Interviewer: The binder covers a patch of short helical stretches and loops on a bacterial YubB ferredoxin-like domain-containing protein, where acidic side chains lie beside hydrophobic ones.

The target sequence is: MGYRSEVGFACDPIVKEIIKTVSEWNKDLRQLINDGDDLTHDKEQGRWRWDWVKWYEGYPEIDTMERIMQFVENAEMQGLSYDSFGFIRIGEDYGDIEQKGAPFEFDLYVNRSVEI

The starting nanobody is: QVQLQESGGGLVQAGGSLRLSCAASERTLSIKTVGWFRQGPGKEREFAAAINTASRRTYYADSVKGRFTISRDNDKNTVYLQMNSLKPDDTAVYYCAASRTREQPLRRSPSGYVYWGQGTQVTVSS

Here is the predicted structure of the unmutated complex.
């Protein structure tokens, strides 16, 4: 039992290559990626969804993914910036929503509606 | 170094159609927007259309909206501009350009683009 999140992640090809490369050497990240639903429509991009995942700081696979996102956001290299990926996490608690990068640029957004 | 090559330009009668292609010499991992600009006789280079490489969301100048369609081939390093209902005022050299940003002001400005093709002439006769 434990607190669960829904997570969506999408990225440009250069970030996908970073993730693939790190996954070759990091079994924890590799397992996280393999456990995700690959929703890629364009083979060059990355697009994954995790339903009901423990997205906890301190977990090696989560810390590694978070470090990749932080690296990309802070890079001073061509083609690597905050708009090279999109990340959204929605926790079980109402209002527990975390966003990183530029999710809208990847058609990644929180969808809410009013039922009447 | 990325080189962009336009093709598909030519002479067409008013009301006609042309499809321009923009091929990149190599796949670049850093391109975030591909756009088309045009420069008519005695005019400044102006924005025509752009496509976001992540979402394929498209953007158009008001002067071409509804007549031009920009698209991207998933399996090829190629972007297209389908130009329908052409008018004499569409006569211009058309340039393909690529950008490392998705920010709205830079998307419509030539200064936001780092790679440029040599241009292809489109001439629309009355």
């Amino acid at each position: 039992m434990g607190y669960r999140s829904e997570v969506g992640f999408a990225c440009d090809p250069i970030v996908k290559e970073i993730i693939k490369t790190v996954s070759e050497w990091n079994k924890d990240l590799r397992q996280l990626i393999n456990d995700g639903d690959d929703l890629t429509h364009d083979k060059e991009q990355g697009r994954w969804r995790w339903d009901w995942v423990k997205w906890y700081e301190g977990y090696p696979e989560i810390d590694t993914m978070e470090r990749i996102m932080q690296f990309v956001e802070n890079a001073e290299m061509q083609g690597l910036s905050y708009d090279s990926f999109g990340f959204i996490r929605i926790g079980e608690d109402y209002g527990d929503i975390e966003q990183k990068g530029a999710p809208f640029e990847f058609d990644l957004y929180v969808n809410r509606s009013v039922e009447i | 170094q990325v080189q962009l090559q336009e093709s598909g330009g030519g002479l067409v009668q008013a009301g006609g159609s042309l499809r321009l292609s923009c091929a990149a010499s190599e796949r670049t991992l850093s391109i975030k927007t591909v756009g088309w600009f045009r420069q008519g006789p005695g005019k400044e280079r102006e924005f025509a259309a752009a496509i976001n490489t992540a979402s394929r969301r498209t953007y158009y100048a008001d002067s071409v909206k509804g007549r031009f369609t920009i698209s991207r081939d998933n399996d090829k390093n190629t972007v297209y501009l389908q130009m329908n209902s052409l008018k004499p005022d569409d006569t211009a050299v058309y340039y393909c350009a690529a950008s490392r940003t998705r920010e709205q002001p830079l998307r419509r400005s030539p200064s936001g683009y780092v790679y440029w093709g040599q241009g292809t002439q489109v001439t629309v006769s009355s």

How should we read the results?

Designer: All structures and effects on binding are computed, reflecting a model's assessment of the interface rather than any measurement. Numbering is sequential along each chain. Every mutation is in the binder, and each variant is compared with the reference, the best design so far.

Interviewer: What does p.Arg102Leu do in CDR3?

Designer: It ranks far worse, with no reliable placement on the target. Arg102 forms a salt bridge with target Asp12, hydrogen-bonds to the Asp83 backbone and rests against Glu105. Leucine offers neither charge nor side-chain donors, which probably matters in so acidic a spot.

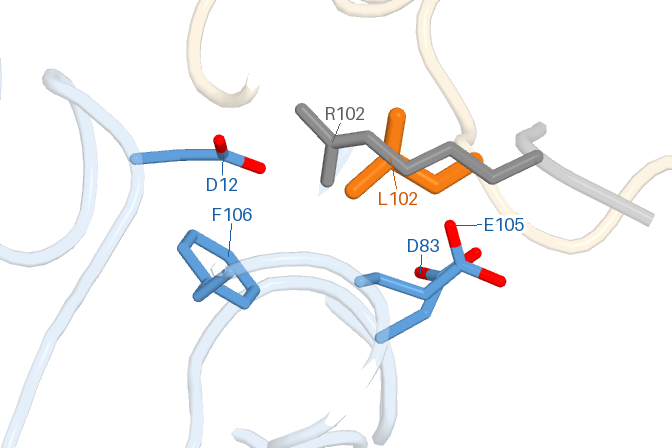
p.Arg102Leu is laid onto the reference pose near Asp12, Asp83 and Glu105, with the old side chain gray, the new one orange and target residues blue. Here and below, any dashes link polar atoms that lie close in one sampled model; the text follows the consensus of the predictions, so the two can differ.

Interviewer: And p.Asn52Arg, in CDR2?

Designer: Predicted binding is much weaker, and the pose becomes uncertain. Asn52 hydrogen-bonds to both backbone and side chain of target Glu105. Arginine complements that charge but may be too long to reproduce the geometry.

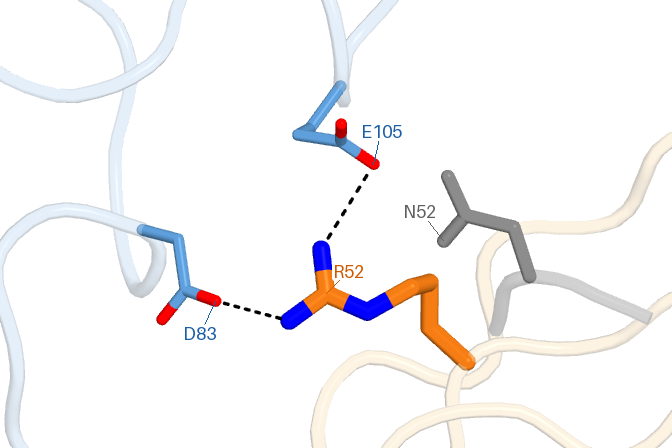
p.Asn52Arg is shown with target Asp83 and Glu105.

Interviewer: What about p.Ser55Lys, in the same loop?

Designer: That ranks far worse, without a dependable pose. Ser55 lies against target Asp107. A long cation may fit poorly here despite the neighboring acid.

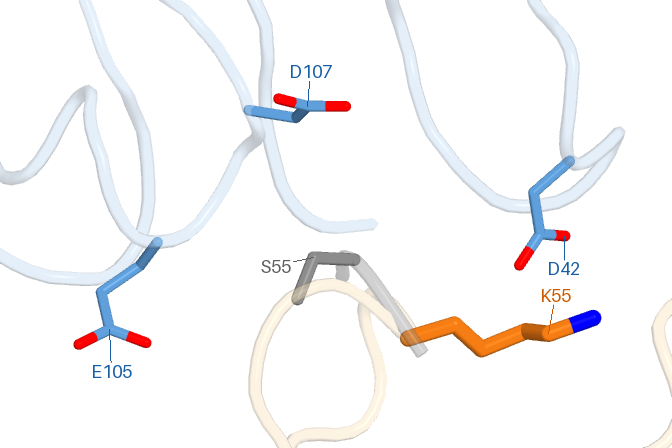
p.Ser55Lys is shown with target Asp42, Glu105 and Asp107.

Interviewer: How does p.Asn52Lys + p.Arg100Phe fare?

Designer: The pair is predicted to bind far worse, and its placement is unresolved. It replaces Asn52, the partner of target Glu105, and CDR3's Arg100, which touches and hydrogen-bonds to target Gln78. Either could be responsible, though the first echoes the arginine result at 52.

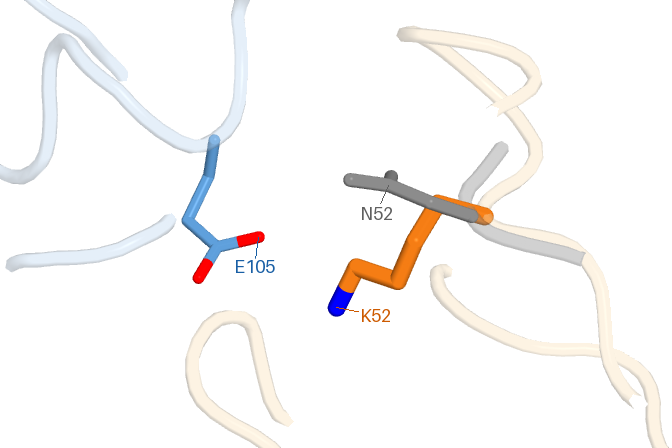
p.Asn52Lys is laid onto the reference pose beside target Glu105.

Interviewer: What happens with p.Ser55Gly?

Designer: It is predicted to weaken binding sharply, leaving no trustworthy pose. Serine's modest contact with target Asp107 hardly explains that; glycine may make the loop too flexible.

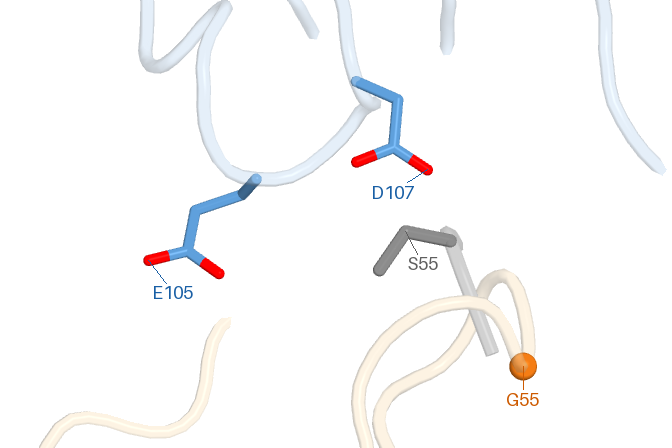
p.Ser55Gly is laid onto the reference pose near target Glu105 and Asp107.

Interviewer: And p.Ala54Pro + p.Arg102Lys?

Designer: This variant ranks far worse and cannot be placed with confidence. Ala54, in CDR2, nestles against target Phe106, and proline could distort that loop. Lysine keeps the charge at 102 but lacks arginine's branched set of donors for target Asp12 and Asp83. The effects cannot be separated.

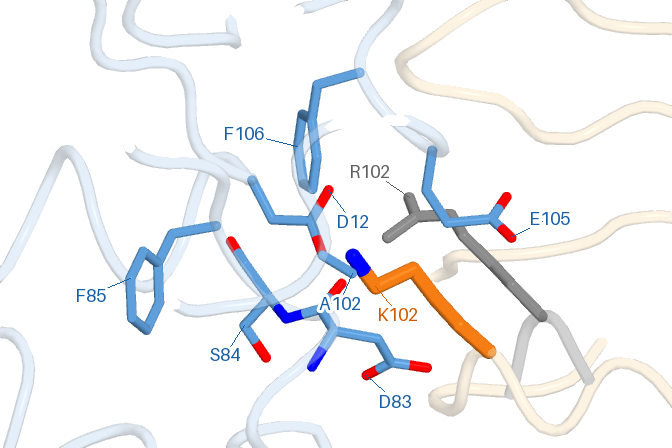
p.Arg102Lys is laid onto the reference pose near target Asp12, Asp83, Glu105 and Phe106.

Interviewer: What does p.Thr53Pro do in CDR2?

Designer: Modelled binding weakens greatly, with no settled pose. The Thr53 backbone hydrogen-bonds to target Gln45. Proline has no amide hydrogen and restricts the backbone, either of which could disrupt that bond.

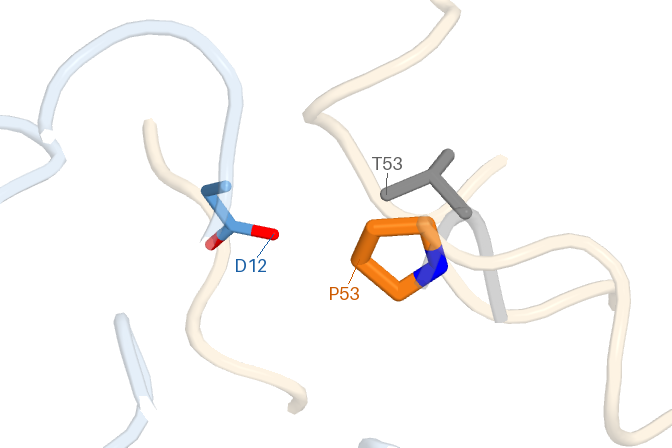
p.Thr53Pro is laid onto the reference pose near target Asp12.

Interviewer: How about p.Leu29Met, in CDR1?

Designer: It ranks about the same, so leucine stays. Both side chains lie against target Pro13 and Ile14, and methionine also reaches Glu17. Either flexible hydrophobic residue seems to suit this helix.

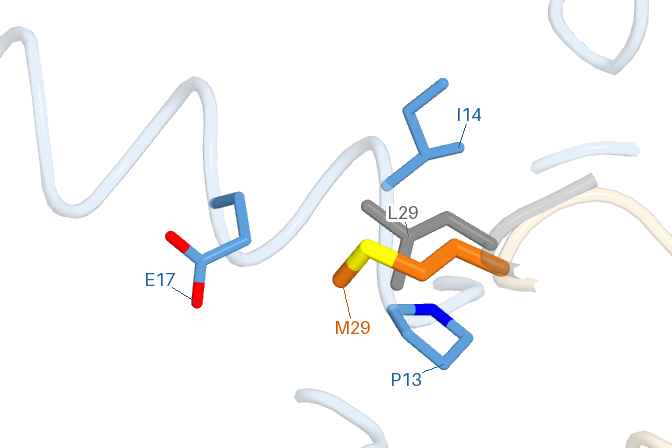
p.Leu29Met is shown with target Pro13, Ile14 and Glu17.

Interviewer: And next door, p.Ser30Phe?

Designer: This is predicted to strengthen binding, and it becomes the reference. Serine only grazes target Gln78 and Gly79, whereas phenylalanine settles against Ile14, Met77 and Gly79. The ring probably buries nonpolar surface that serine leaves exposed.

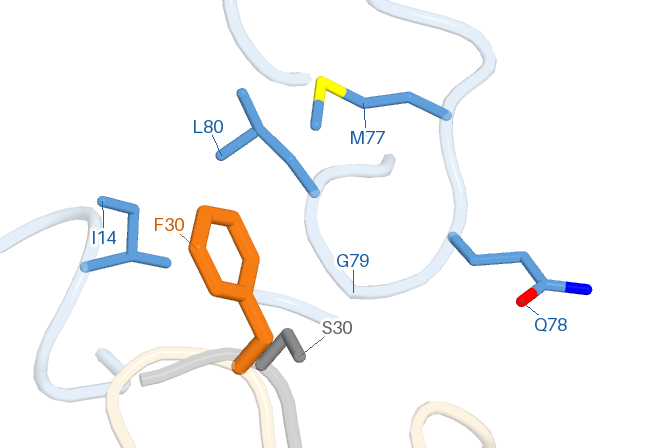
p.Ser30Phe is shown with target Ile14, Met77, Gln78 and Gly79.

Interviewer: What comes of p.Lys32Thr, also in CDR1?

Designer: It ranks far worse, and no convincing pose emerges. Lys32 runs along target Gly79, Asp83 and Ser84, hydrogen-bonds to Ser81 and Ser84, and forms a salt bridge with Asp83. Short, neutral threonine presumably cannot sustain that network.

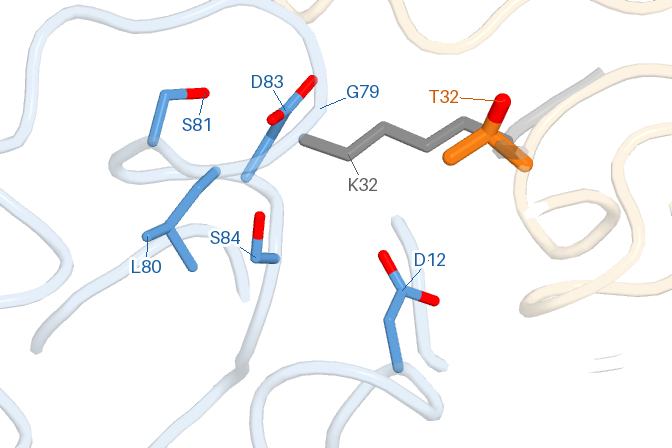
p.Lys32Thr is laid onto the reference pose near target Gly79, Ser81, Asp83 and Ser84.

Interviewer: What about p.Arg100Leu?

Designer: The variant is predicted to bind better and is carried forward. In the current reference, Arg100 simply leans on target Gln78, without a hydrogen bond. Leucine keeps that contact, and the backbone of binder Arg102 gains a hydrogen bond to target Asp83. A compact, neutral side chain may let CDR3 seat better.

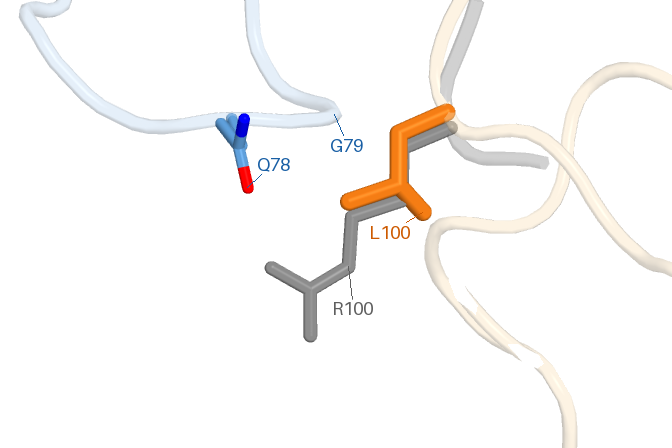
p.Arg100Leu is shown with target Gln78 and Gly79.

Interviewer: And p.Val34Leu, in CDR1?

Designer: The ranking is essentially unchanged, and valine remains. Neither residue makes lasting contact with the target, consistent with a conservative swap mattering little.

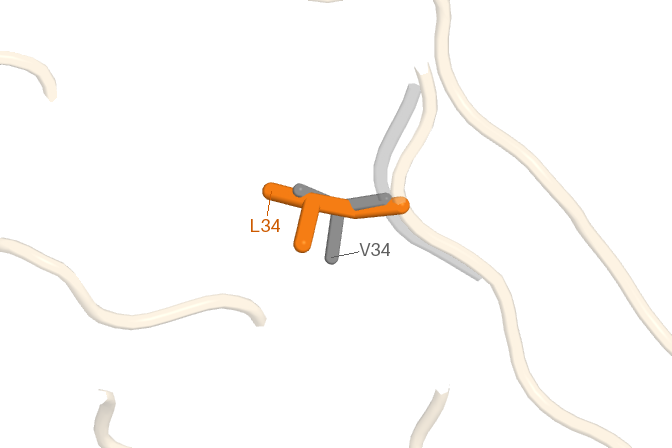
p.Val34Leu is shown with no target residue close enough to draw.

Interviewer: How does p.Leu29Gly + p.Ser55Arg come out?

Designer: It ranks far worse, with the pose in doubt. Leu29 covers target Pro13 and Ile14, and in this reference it shares a backbone hydrogen bond with Ile14. Glycine removes the hydrophobic cover, while arginine puts another long cation where Ser55 meets target Asp107. Both may contribute.

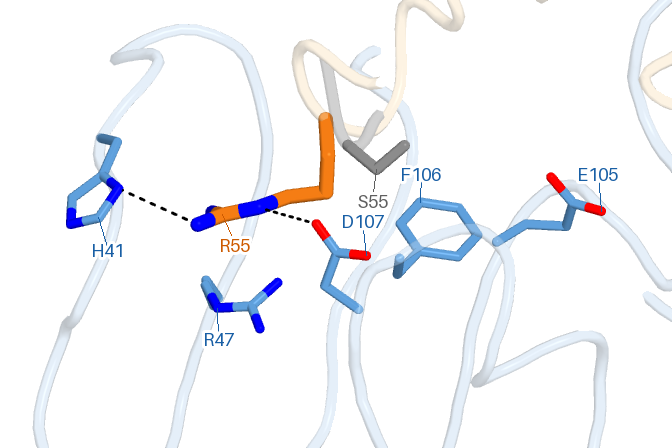
p.Ser55Arg is shown with target His41, Arg47, Glu105, Phe106 and Asp107.

Interviewer: What about p.Gln104Glu + p.Pro105Ala, in CDR3?

Designer: Together they rank better, making this the reference. Neither binder position steadily touches the target before or after, and Ser55 actually loses its close contact with target Asp107. The contacts don't explain the gain. Loop shape might, but neither mutation can be credited alone.

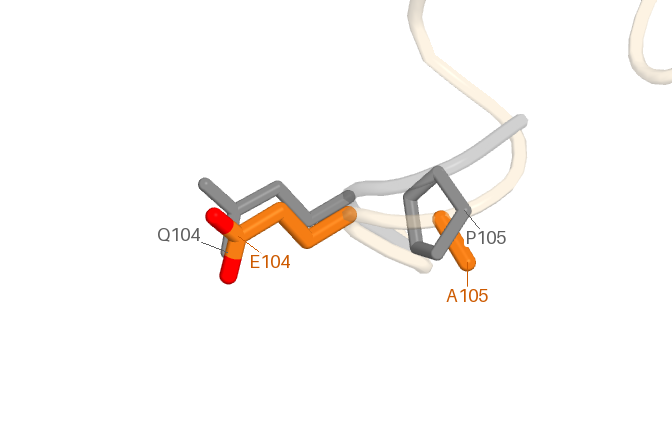
p.Gln104Glu + p.Pro105Ala is shown with no target residue close enough to draw.

Interviewer: What does p.Arg102Asn do?

Designer: It is predicted to weaken binding severely, and the placement turns unreliable. Asparagine can hydrogen-bond, but it lacks the charge for target Asp12 and probably the reach to span Asp83 and Glu105. As with leucine, losing arginine's length and charge seems costly.

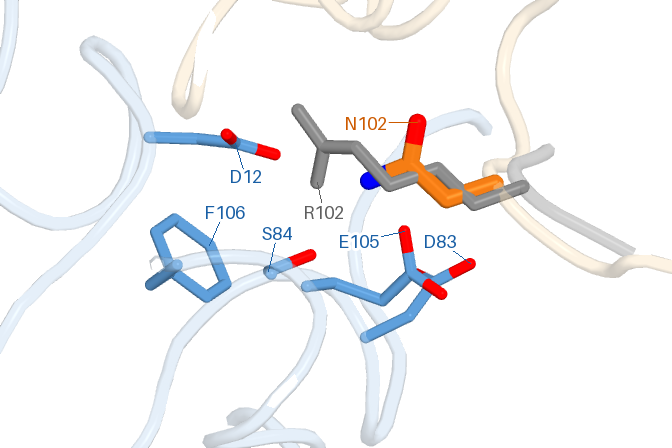
p.Arg102Asn is laid onto the reference pose near target Asp12, Asp83 and Glu105.

Interviewer: And p.Leu29Phe + p.Phe30Ser?

Designer: That combination ranks far worse. Phe29 still meets target Pro13 and Ile14 and reaches Glu17, but the backbone bond to Ile14 is gone. Ser30 merely brushes Ile14, Gln78 and Gly79, where Phe30 sat against Ile14 and Gly79. Undoing the earlier gain at 30 probably hurts, though Phe29 may share the blame.

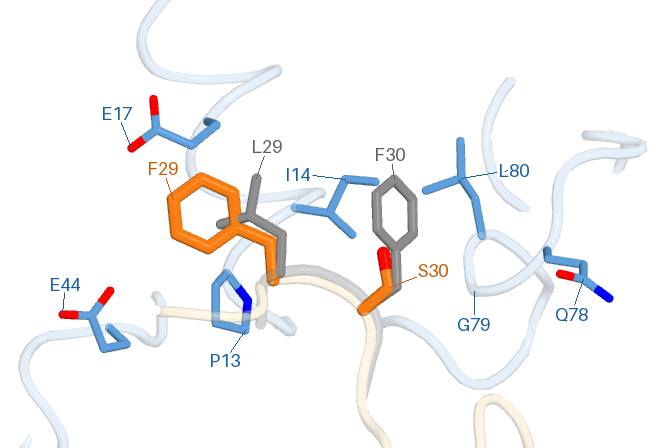
p.Leu29Phe + p.Phe30Ser is shown with target Pro13, Ile14, Glu17, Gln78 and Gly79.

Interviewer: How does p.Ser55Asn compare?

Designer: Predicted binding is about level, so serine is retained. Ser55 now only skims target Glu105 and Asp107. Asparagine touches Glu105 and hydrogen-bonds to its backbone, but binder Asn52 loses its own bond to that backbone, suggesting an even trade. Binder Leu29 also picks up target Glu17.

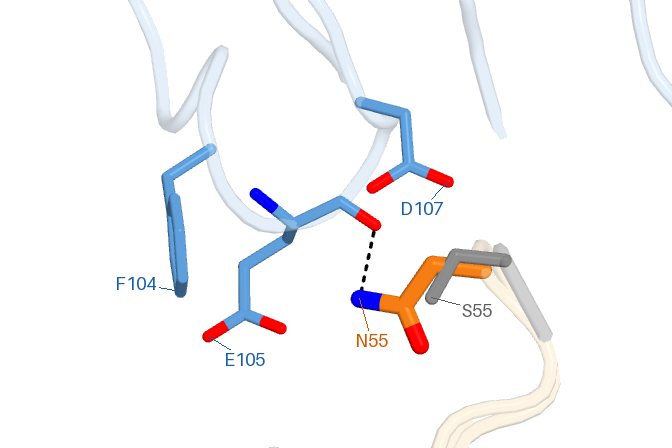
p.Ser55Asn is shown with target Phe104, Glu105 and Asp107.

Interviewer: Which design is best overall?

Designer: The one carrying p.Ser30Phe + p.Arg100Leu + p.Gln104Glu + p.Pro105Ala. It ranks far better than the start, although its predicted interface is only moderately confident.

Its sequence is: QVQLQESGGGLVQAGGSLRLSCAASERTLFIKTVGWFRQGPGKEREFAAAINTASRRTYYADSVKGRFTISRDNDKNTVYLQMNSLKPDDTAVYYCAASLTREEALRRSPSGYVYWGQGTQVTVSS

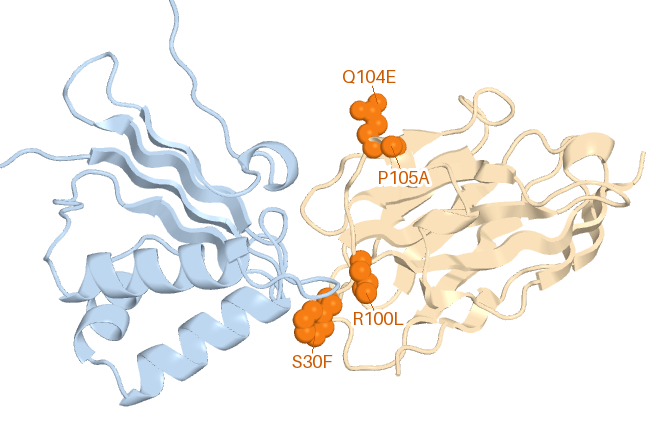
The final complex shows the target in pale blue, the binder in pale orange and the side chains that differ from the start as orange spheres.

Interviewer: So what does this target want from a binder?

Designer: The predictions favor long, positive side chains at specific sites: binder Arg102 at target Asp12 and Asp83, and Lys32 at Ser81, Asp83 and Ser84. They favor hydrophobic residues nearby: leucine or methionine at 29 against target Pro13 and Ile14, phenylalanine at 30 against Ile14 and Gly79, and leucine at 100 beside Gln78. Glu104 with Ala105 in the binder is favored as a pair, for unclear reasons.

In CDR2, they favor Asn52 facing target Glu105 and a small polar residue, serine or asparagine, at 55. Binder Thr53 and Ala54 keep their contacts with target Gln45 and Phe106. Binder Arg57 meets target Phe104 and Asp107, and framework Arg72 pairs with Asp42, though neither arginine is varied here.

The predictions argue against shortening and neutralizing 32 or 102, proline at 53, glycine at 55, and long cations at 52 or 55. Even on this acidic surface, positive charge appears useful only where the side chain fits.